Designing a minibinder against a general stress protein's split barrel

The target was a general stress protein containing an FMN-binding split barrel domain, and the sequence used may represent just one domain of it. The site spread across several strands and the helices and loops beside them. Every structure and outcome described here was computed, and no binding was measured.

Target sequence: MSLSLEDLSRKMKDIDFAMLATRAKGGAIGSRPMSNNREVDYDGTAWFFTDETAFMVSDMEADSAVNLSYQGKSGLLGHRPFFVAVEGRAALIRDRTQFEAHWTKGLERWWPQGIQTPGLVLIQVIGERAHYWDGEKEGEILLEGIK

Starting binder, 94 residues: SLSYEELKAKAKRDGKLTPDEFESFMKQLMRRQGMEDADDFPPSSFNQEFFADDGDPNTITFKDSGEDFVEFAEQFVEQSKRQAEYARRLLADS

Folding the sequences together gives this model.
């Protein structure tokens, strides 16, 4: 049986970071860890703050196709970790109202000017399809149309 | 600017780094482990649960010892490297 979005969201809530993969000009694929906001239930869209000068920002402006993957902890019996890969598209947001809506405690450690930070960018990763591995179970969840 | 070994020693000795030193340390660690995208590392990737809240925004103070932090950082980078490799295969195949 396929997981529900609610089940997927519950499993993702315990994961500290996601790997965001982007396609650079020339076809190379870059990937970097992004902090997972564990205070918010995943609803098919993930949100990340970054800096206008990051290479991934230029990647996503040129080609919005992205992959976002999450790896959970091993189960209580030492099973393989829960894993999900989300195929999706990135939108780059520079709107201060949206910064305010998605700002989380602790980000001032990295951006002391908060939502006023010059060059701040909010990445919206709109999931289209999630493929998951949960021990020996495997499945997909379609994320399009959840708006 | 400080080398990787200097930053590692400072972290172990002081139990804290500035945000710039932390970013430099993590990027240098990632480069040493062969991650080609180290320059794209967003230091906010660490959740605030790993750091003490001492009210000083210019200091990253570790909840555990500096030695435990360095060990955790090395494990974090190794895990990130493995997940990056997996993600590359998924994106290349799609």
């Amino acid at each position: 049986m396929s997981l529900s979005l609610e089940d997927l969201s519950r499993k993702m809530k315990d994961i500290d970071f996601a790997m965001l993969a982007t396609r650079a000009k020339g076809g190379a694929i870059g990937s970097r860890p992004m902090s997972n906001n564990r205070e918010v239930d995943y609803d098919g869209t993930a949100w990340f703050f970054t800096d206008e000068t990051a290479f991934m920002v230029s990647d996503m402006e040129a080609d919005s196709a992205v992959n976002l993957s999450y790896q959970g902890k091993s189960g209580l019996l030492g099973h393989r970790p829960f894993f999900v890969a989300v195929e999706g598209r990135a939108a780059l947001i520079r709107d201060r109202t949206q910064f305010e809506a998605h700002w989380t405690k602790g980000l001032e450690r990295w951006w002391p000017q908060g939502i006023q930070t010059p060059g701040l960018v909010l990445i919206q990763v709109i999931g289209e399809r999630a493929h998951y591995w949960d021990g020996e179970k495997e499945g997909e969840i379609l994320l399009e149309g959840i708006k | 600017s400080l080398s990787y070994e200097e930053l590692k020693a400072k972290a172990k000795r002081d139990g804290k780094l500035t945000p710039d030193e932390f970013e430099s340390f993590m990027k240098q660690l990632m480069r040493r482990q062969g991650m080609e995208d180290a320059d794209d590392f967003p230091p906010s990737s660490f959740n605030q649960e790993f750091f003490a809240d001492d009210g000083d925004p210019n200091t990253i103070t570790f909840k555990d010892s500096g030695e435990d932090f360095v060990e955790f950082a090395e494990q974090f980078v190794e895990q990130s490297k493995r997940q990056a490799e997996y993600a590359r295969r998924l994106l290349a195949d799609s």

In the starting model, a long binder loop ran past the target's Arg32, Pro33 and Trp110, while the binder's third helix lay against the target's Phe17, Met19 and Ile29. Each variant was compared with the reference, meaning the best design up to that point. Residues below belong to the binder unless assigned to the target.

1. S45A/I60V/L90K ranked better and became the reference. Loop residue Ser45 had hydrogen-bonded to the backbone of target Pro33, whereas Ala45 simply packed against target Pro33 and Met34, nonpolar neighbours that plausibly suited a methyl group. Val60 kept the isoleucine's contacts with target Arg109 and Trp110. In the third helix, Leu90 had only grazed the surface, but Lys90 reached target Phe83 and Trp133. No single replacement could be given the credit.

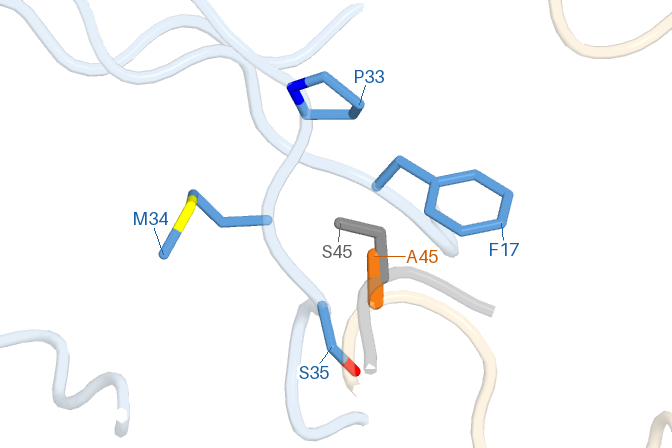
S45A beside target Pro33 and Met34, with the old side chain gray, the new one orange and target residues blue. Only one of the repeated predictions is pictured each time, with dashes for its possible hydrogen bonds; the text follows the consensus of the predictions, so the two can differ.

2. D39L/S44W/F50Q ranked worse and was dropped. Within the loop, Leu39 lost the aspartate's contact with target Phe55, and Gln50 exchanged packing against target Phe17 for a hydrogen bond to target Asp16. Trp44 kept the serine's partners, target Trp110 and Trp111, and added target Phe49 and Thr50. The lost packing, or the cost of accommodating an indole, may have outweighed these additions.

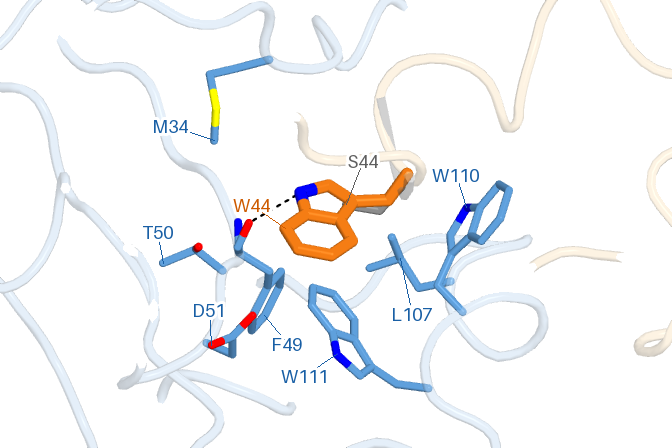
S44W among target Phe49, Thr50, Trp110 and Trp111.

3. P19F/D40Y/P57Y ranked far worse. The binder could not be placed reliably, so only the old contacts offered clues. Loop residue Asp40 had formed a salt bridge with target Arg32 and hydrogen bonds to the backbone of target Phe55 and Met56, an arrangement that a bulky, neutral tyrosine was unlikely to reproduce. Pro19 had touched target Trp110, while Pro57 had no lasting partner.

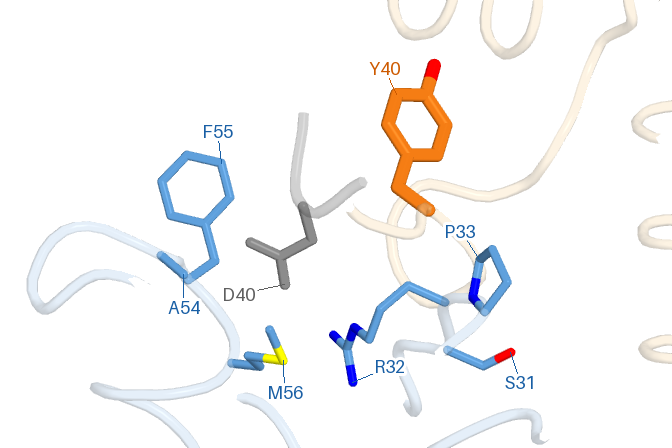
D40Y laid onto the reference pose, near target Arg32, Phe55 and Met56.

4. P43M/Q83M/A84L also ranked far worse, with no dependable model of the complex. Pro43 had rested against target Trp110, and Gln83 against target Met19 and Gln71, while Ala84 had skimmed target Met19 and Ser31. A looser loop or crowding beneath the helix were possible causes.

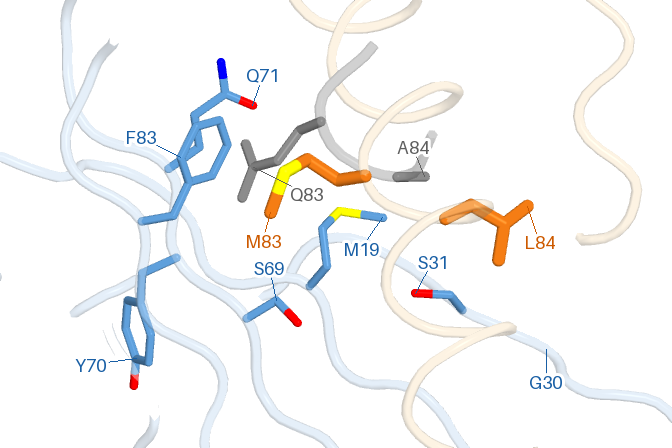
Q83M and A84L near target Met19, Ser31 and Gln71.

5. With F22V/S44M/Y86E, the design ranked far worse, and its placement became uncertain. Phe22, in the second helix, and Ser44 had both met target Trp110, and Tyr86 had lain against target Gln71 and Phe83. Removing aromatic rings from these largely aromatic patches may have been costly, as may the added bulk at position 44.

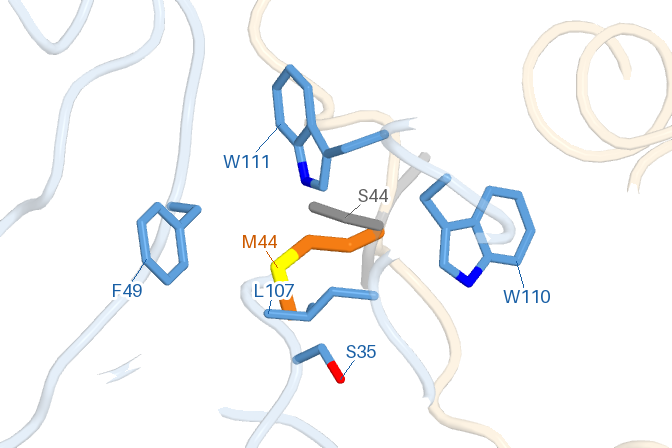
S44M beside target Phe49, Trp110 and Trp111.

6. D40N/A45N/L91A ranked far worse and gave no trustworthy binding arrangement. Asparagine preserved the shape of Asp40 but removed the charge that had paired with target Arg32. Asn45 introduced a larger, polar group where alanine had met target Pro33 and Met34. Leu91 had made only glancing contact in this reference, so the loop replacements seemed the likelier causes.

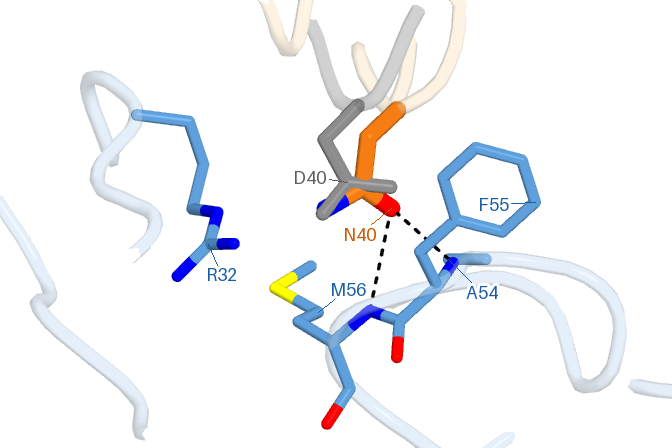
D40N with target Arg32, Ala54, Phe55 and Met56.

7. D40S/Q83E/K90G ranked far worse, again without a reliable placement. Serine lacked the charge and reach of Asp40, and Glu83 brought a charge to a position that had packed against target Met19. Gly90 removed the side chain that had met target Phe83 and Trp133, and may also have destabilized the helix.

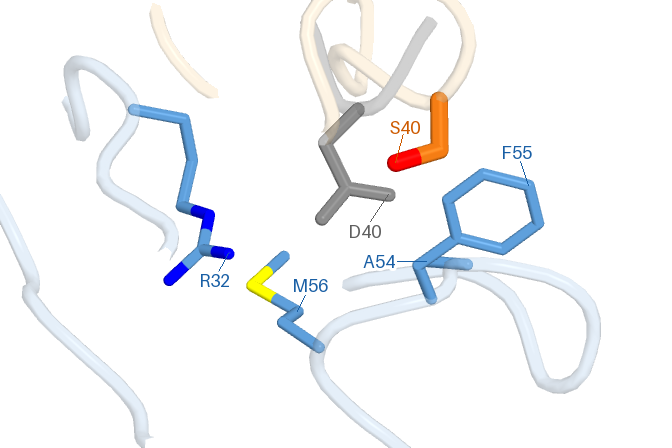
D40S near target Arg32, Phe55 and Met56.

8. Q48P/S80A/K90L ranked about the same, so the reference stood. Ala80 packed against target Phe17 and Met19, where serine had made only light contact, and Gln83 gained a hydrogen bond to the backbone of target Ser69. However, Pro48 gave up most of the glutamine's contact with target Lys105 and Gly106, and Leu90 merely brushed the surface. These gains and losses may have cancelled.

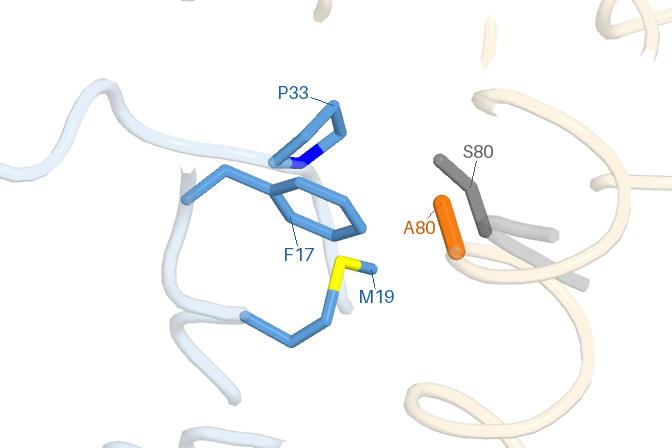
S80A beside target Phe17, Met19 and Pro33.

9. F22Y/D40K/A45G ranked far worse, and no convincing complex emerged. Lys40 reversed the charge at the position facing target Arg32, presumably turning attraction into repulsion. Gly45 removed the methyl group that had met target Pro33 and Met34, while Tyr22 added a hydroxyl to a ring that had touched target Trp110.

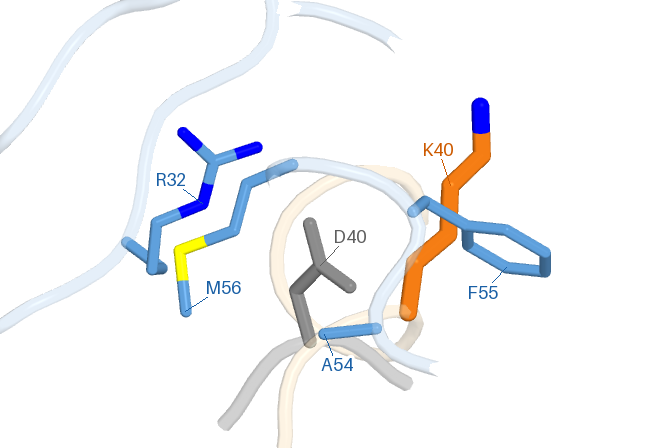
D40K laid onto the reference pose, near target Arg32, Phe55 and Met56.

10. P42Q/N47P/R88E ranked far better and was carried forward. Pro42 had packed against target Arg32 and Met34, whereas Gln42 met target Met34 and Met56 and hydrogen-bonded to target Thr50. Pro47 settled against target Asp16, where asparagine had hardly engaged the surface. On the helix, Arg88 had lacked a stable partner, but Glu88 lay along target Ile29 to Ser31 and hydrogen-bonded to that serine's side chain and backbone. The improvement plausibly came from new polar anchors on both loop and helix, perhaps helped by proline's rigidity.

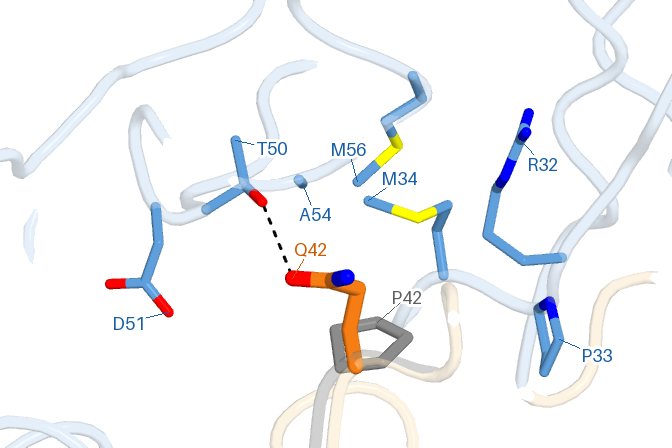
P42Q among target Met34, Thr50 and Met56.

11. Against this new reference, P43V/E88T/L91N ranked far worse. Val43 retained the proline's contact with target Trp110, but the shorter Thr88 lost the hydrogen bonds to target Ser31. Leu91 had come to occupy a largely nonpolar patch formed by target Ala21, Thr22, Ile29, Ala65 and Val66, which the polar Asn91 did not hold. The contacts thus pointed mainly to the helix replacements.

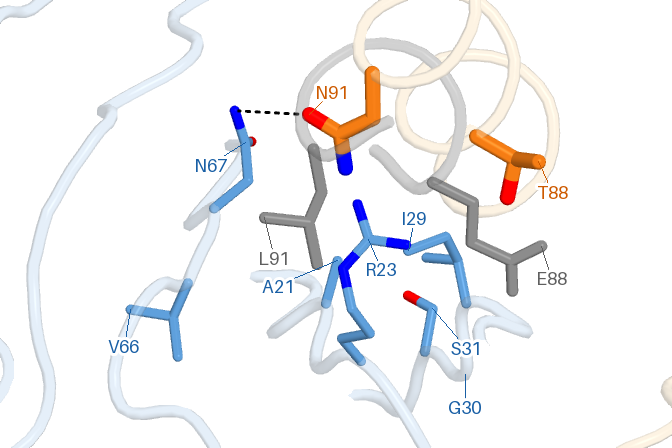
L91N and E88T near target Ala21, Ile29, Ser31 and Val66.

12. D37G/S44A/Q48D ranked better and took over as the reference. Gln48 had hydrogen-bonded to target Arg109, and Asp48 formed a salt bridge there instead. Ala44 stayed against target Trp110 and Trp111, offering those rings a small nonpolar group. Gly37 lost the aspartate's hydrogen bond to the backbone of target Ser31, but neighbouring Glu36 now bonded there through its own backbone, perhaps thanks to glycine's flexibility. Met30 also gained contact with target Arg32, although Pro19 and Gln42 lost some packing.

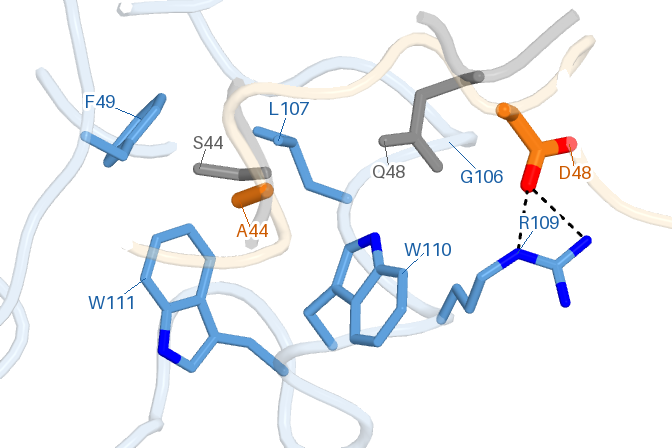
S44A and Q48D beside target Arg109, Trp110 and Trp111.

13. D40Q/F41L/A92Y ranked far worse. Gln40 hydrogen-bonded to target Arg32 but lost both the salt bridge and the bonds to the backbone of target Phe55 and Met56. Leu41 still touched target Pro33, and Tyr92 packed more fully against target Ile29 than alanine had. The missing carboxylate was therefore the leading suspect, though the Glu36 backbone bond disappeared too.

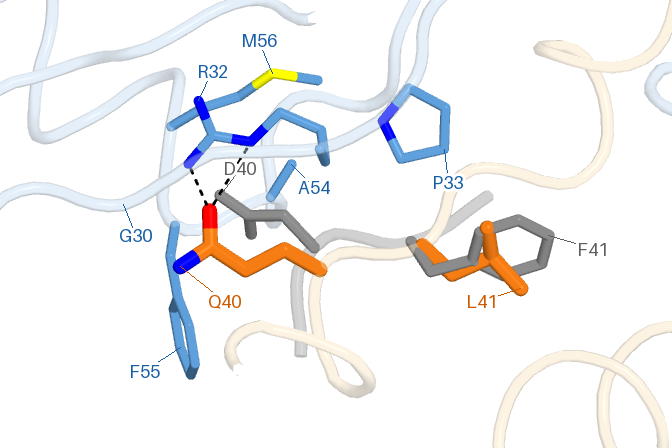
D40Q and F41L with target Arg32, Pro33, Phe55 and Met56.

14. The variant carrying Q42N/F50Y/Y86E ranked far worse. Asn42 kept the glutamine's hydrogen bond to the backbone of target Phe49 but lost target Thr50, probably for lack of reach. Tyr50 no longer met target Phe17. Glu86 retained target Phe83 but gave up target Ala85 and Trp133, consistent with a carboxylate being poorly suited to that nonpolar surface.

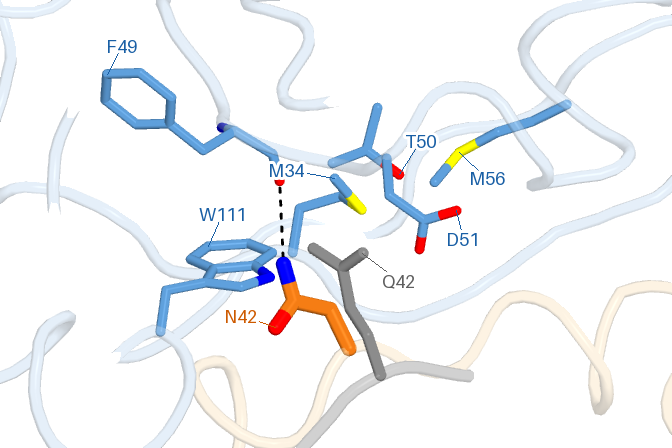
Q42N beside target Phe49 and Thr50.

15. G37Y/F76Q/S94W ranked far worse despite new contacts. Tyr37 reached target Phe55 and Asp59, and the terminal Trp94 traded the serine's hydrogen bond to target Arg23 for packing against target Ala65, Glu87 and Glu128. Meanwhile, Gln76 kept target Phe17 but lost target Pro33, and the backbone bond between Glu36 and target Ser31 vanished. Those losses may have mattered more than the added surface.

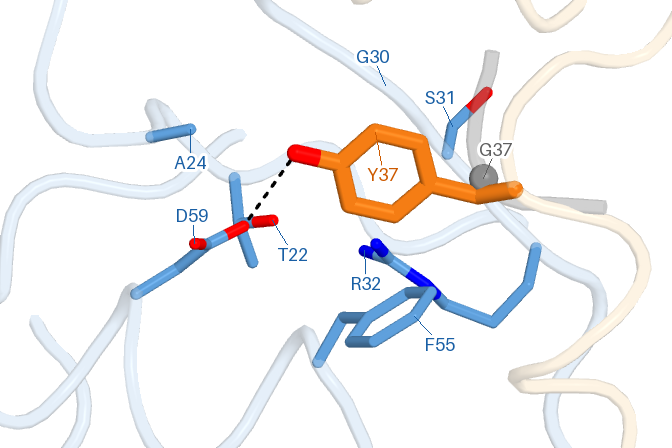
G37Y among target Gly30, Arg32, Phe55 and Asp59.

16. F46G/A87N/E88F ranked far worse, and the binder shifted on the target. Gly46 lost the ring's contact with target Phe17, while Asn87 hydrogen-bonded to target Asn67, which alanine had packed against. Phe88 gave up the bond to target Ser31 and occupied the patch that had held Leu91, possibly driving the shift. Phe22 also came away from target Trp110.

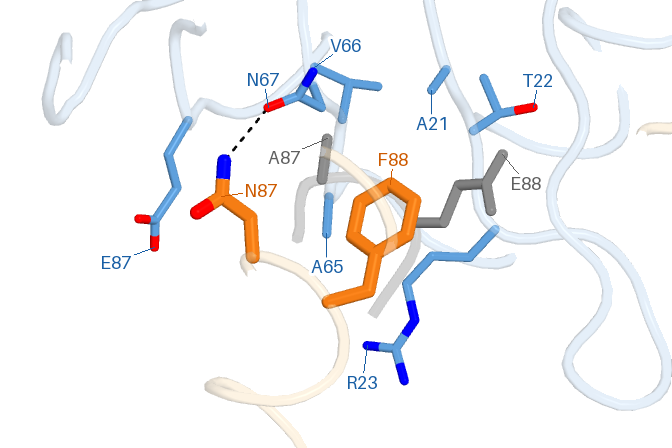
E88F and A87N near target Ala21, Val66 and Asn67, with the old binder laid onto the new pose.

17. F22W/A38M/F76W ranked far worse. Trp22 kept the phenylalanine's contact with target Trp110, and Trp76 likewise kept target Phe17 and Pro33. Met38 packed against target Ser31 and Arg32, where alanine had scarcely reached. These direct contacts did not explain the result, but Glu36 and Gln42 lost hydrogen bonds to the target backbone, suggesting that the extra bulk disturbed the loop.

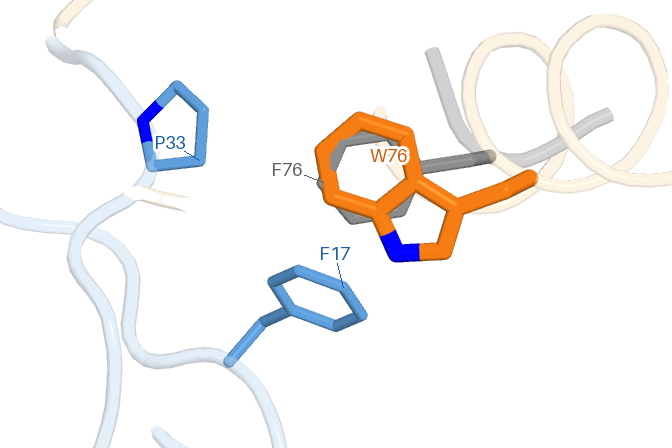
F76W beside target Phe17 and Pro33.

18. F41Y/A45E/S94A ranked far worse. Tyr41 stayed against target Pro33, while Ala94 lost the hydrogen bond to target Arg23. Glu45 kept target Met34 but left target Pro33 and bonded to the backbone of target Ser35. Met30, Gln42 and Phe46 also lost contacts, perhaps because the loop had to adjust to the larger, charged side chain.

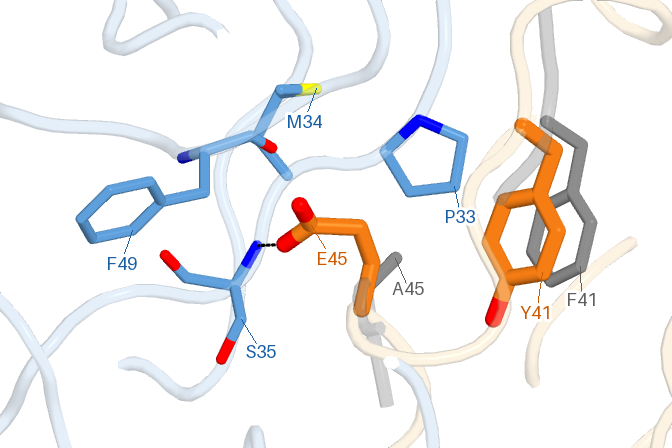
A45E and F41Y near target Pro33, Met34 and Ser35.

The best design overall was variant 12, which carried D37G/P42Q/S44A/S45A/N47P/Q48D/I60V/R88E/L90K. It ranked far better than the start, and its interface was predicted with confidence.

Final binder: SLSYEELKAKAKRDGKLTPDEFESFMKQLMRRQGMEGADDFQPAAFPDEFFADDGDPNTVTFKDSGEDFVEFAEQFVEQSKRQAEYAERKLADS

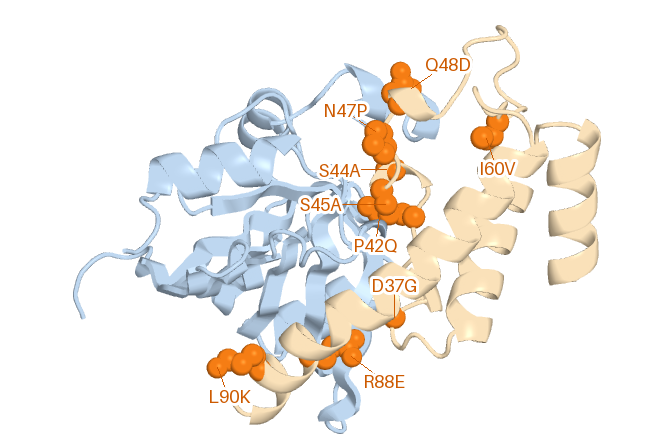
The final complex, with the target pale blue, the binder pale orange and side chains that differ from the start as orange spheres.

Because replacements always came in groups, the preferences at individual positions remained inferences. In the loop, the predictions favored aspartate at 40, pairing with target Arg32 and bonding to the backbone of target Phe55 and Met56. Every variant that replaced it ranked far worse, even with a closely related amide. They also favored glutamine at 42 to reach target Thr50, alanines at 44 and 45 against nonpolar surfaces, glycine at 37, proline at 47, and aspartate at 48 opposite target Arg109.

Along the third helix, the predictions favored phenylalanine at 76, glutamine at 83, tyrosine at 86 against target Phe83 and Trp133, glutamate at 88 beside target Ser31, and leucine at 91 in the patch around target Ile29. Elsewhere, they favored keeping Phe22 against target Trp110, and Phe46 and Phe50 against target Phe17. They disfavored shortening the polar anchors, putting polar groups in place of hydrophobic packing, and enlarging small loop residues, even when the larger side chains made more contact.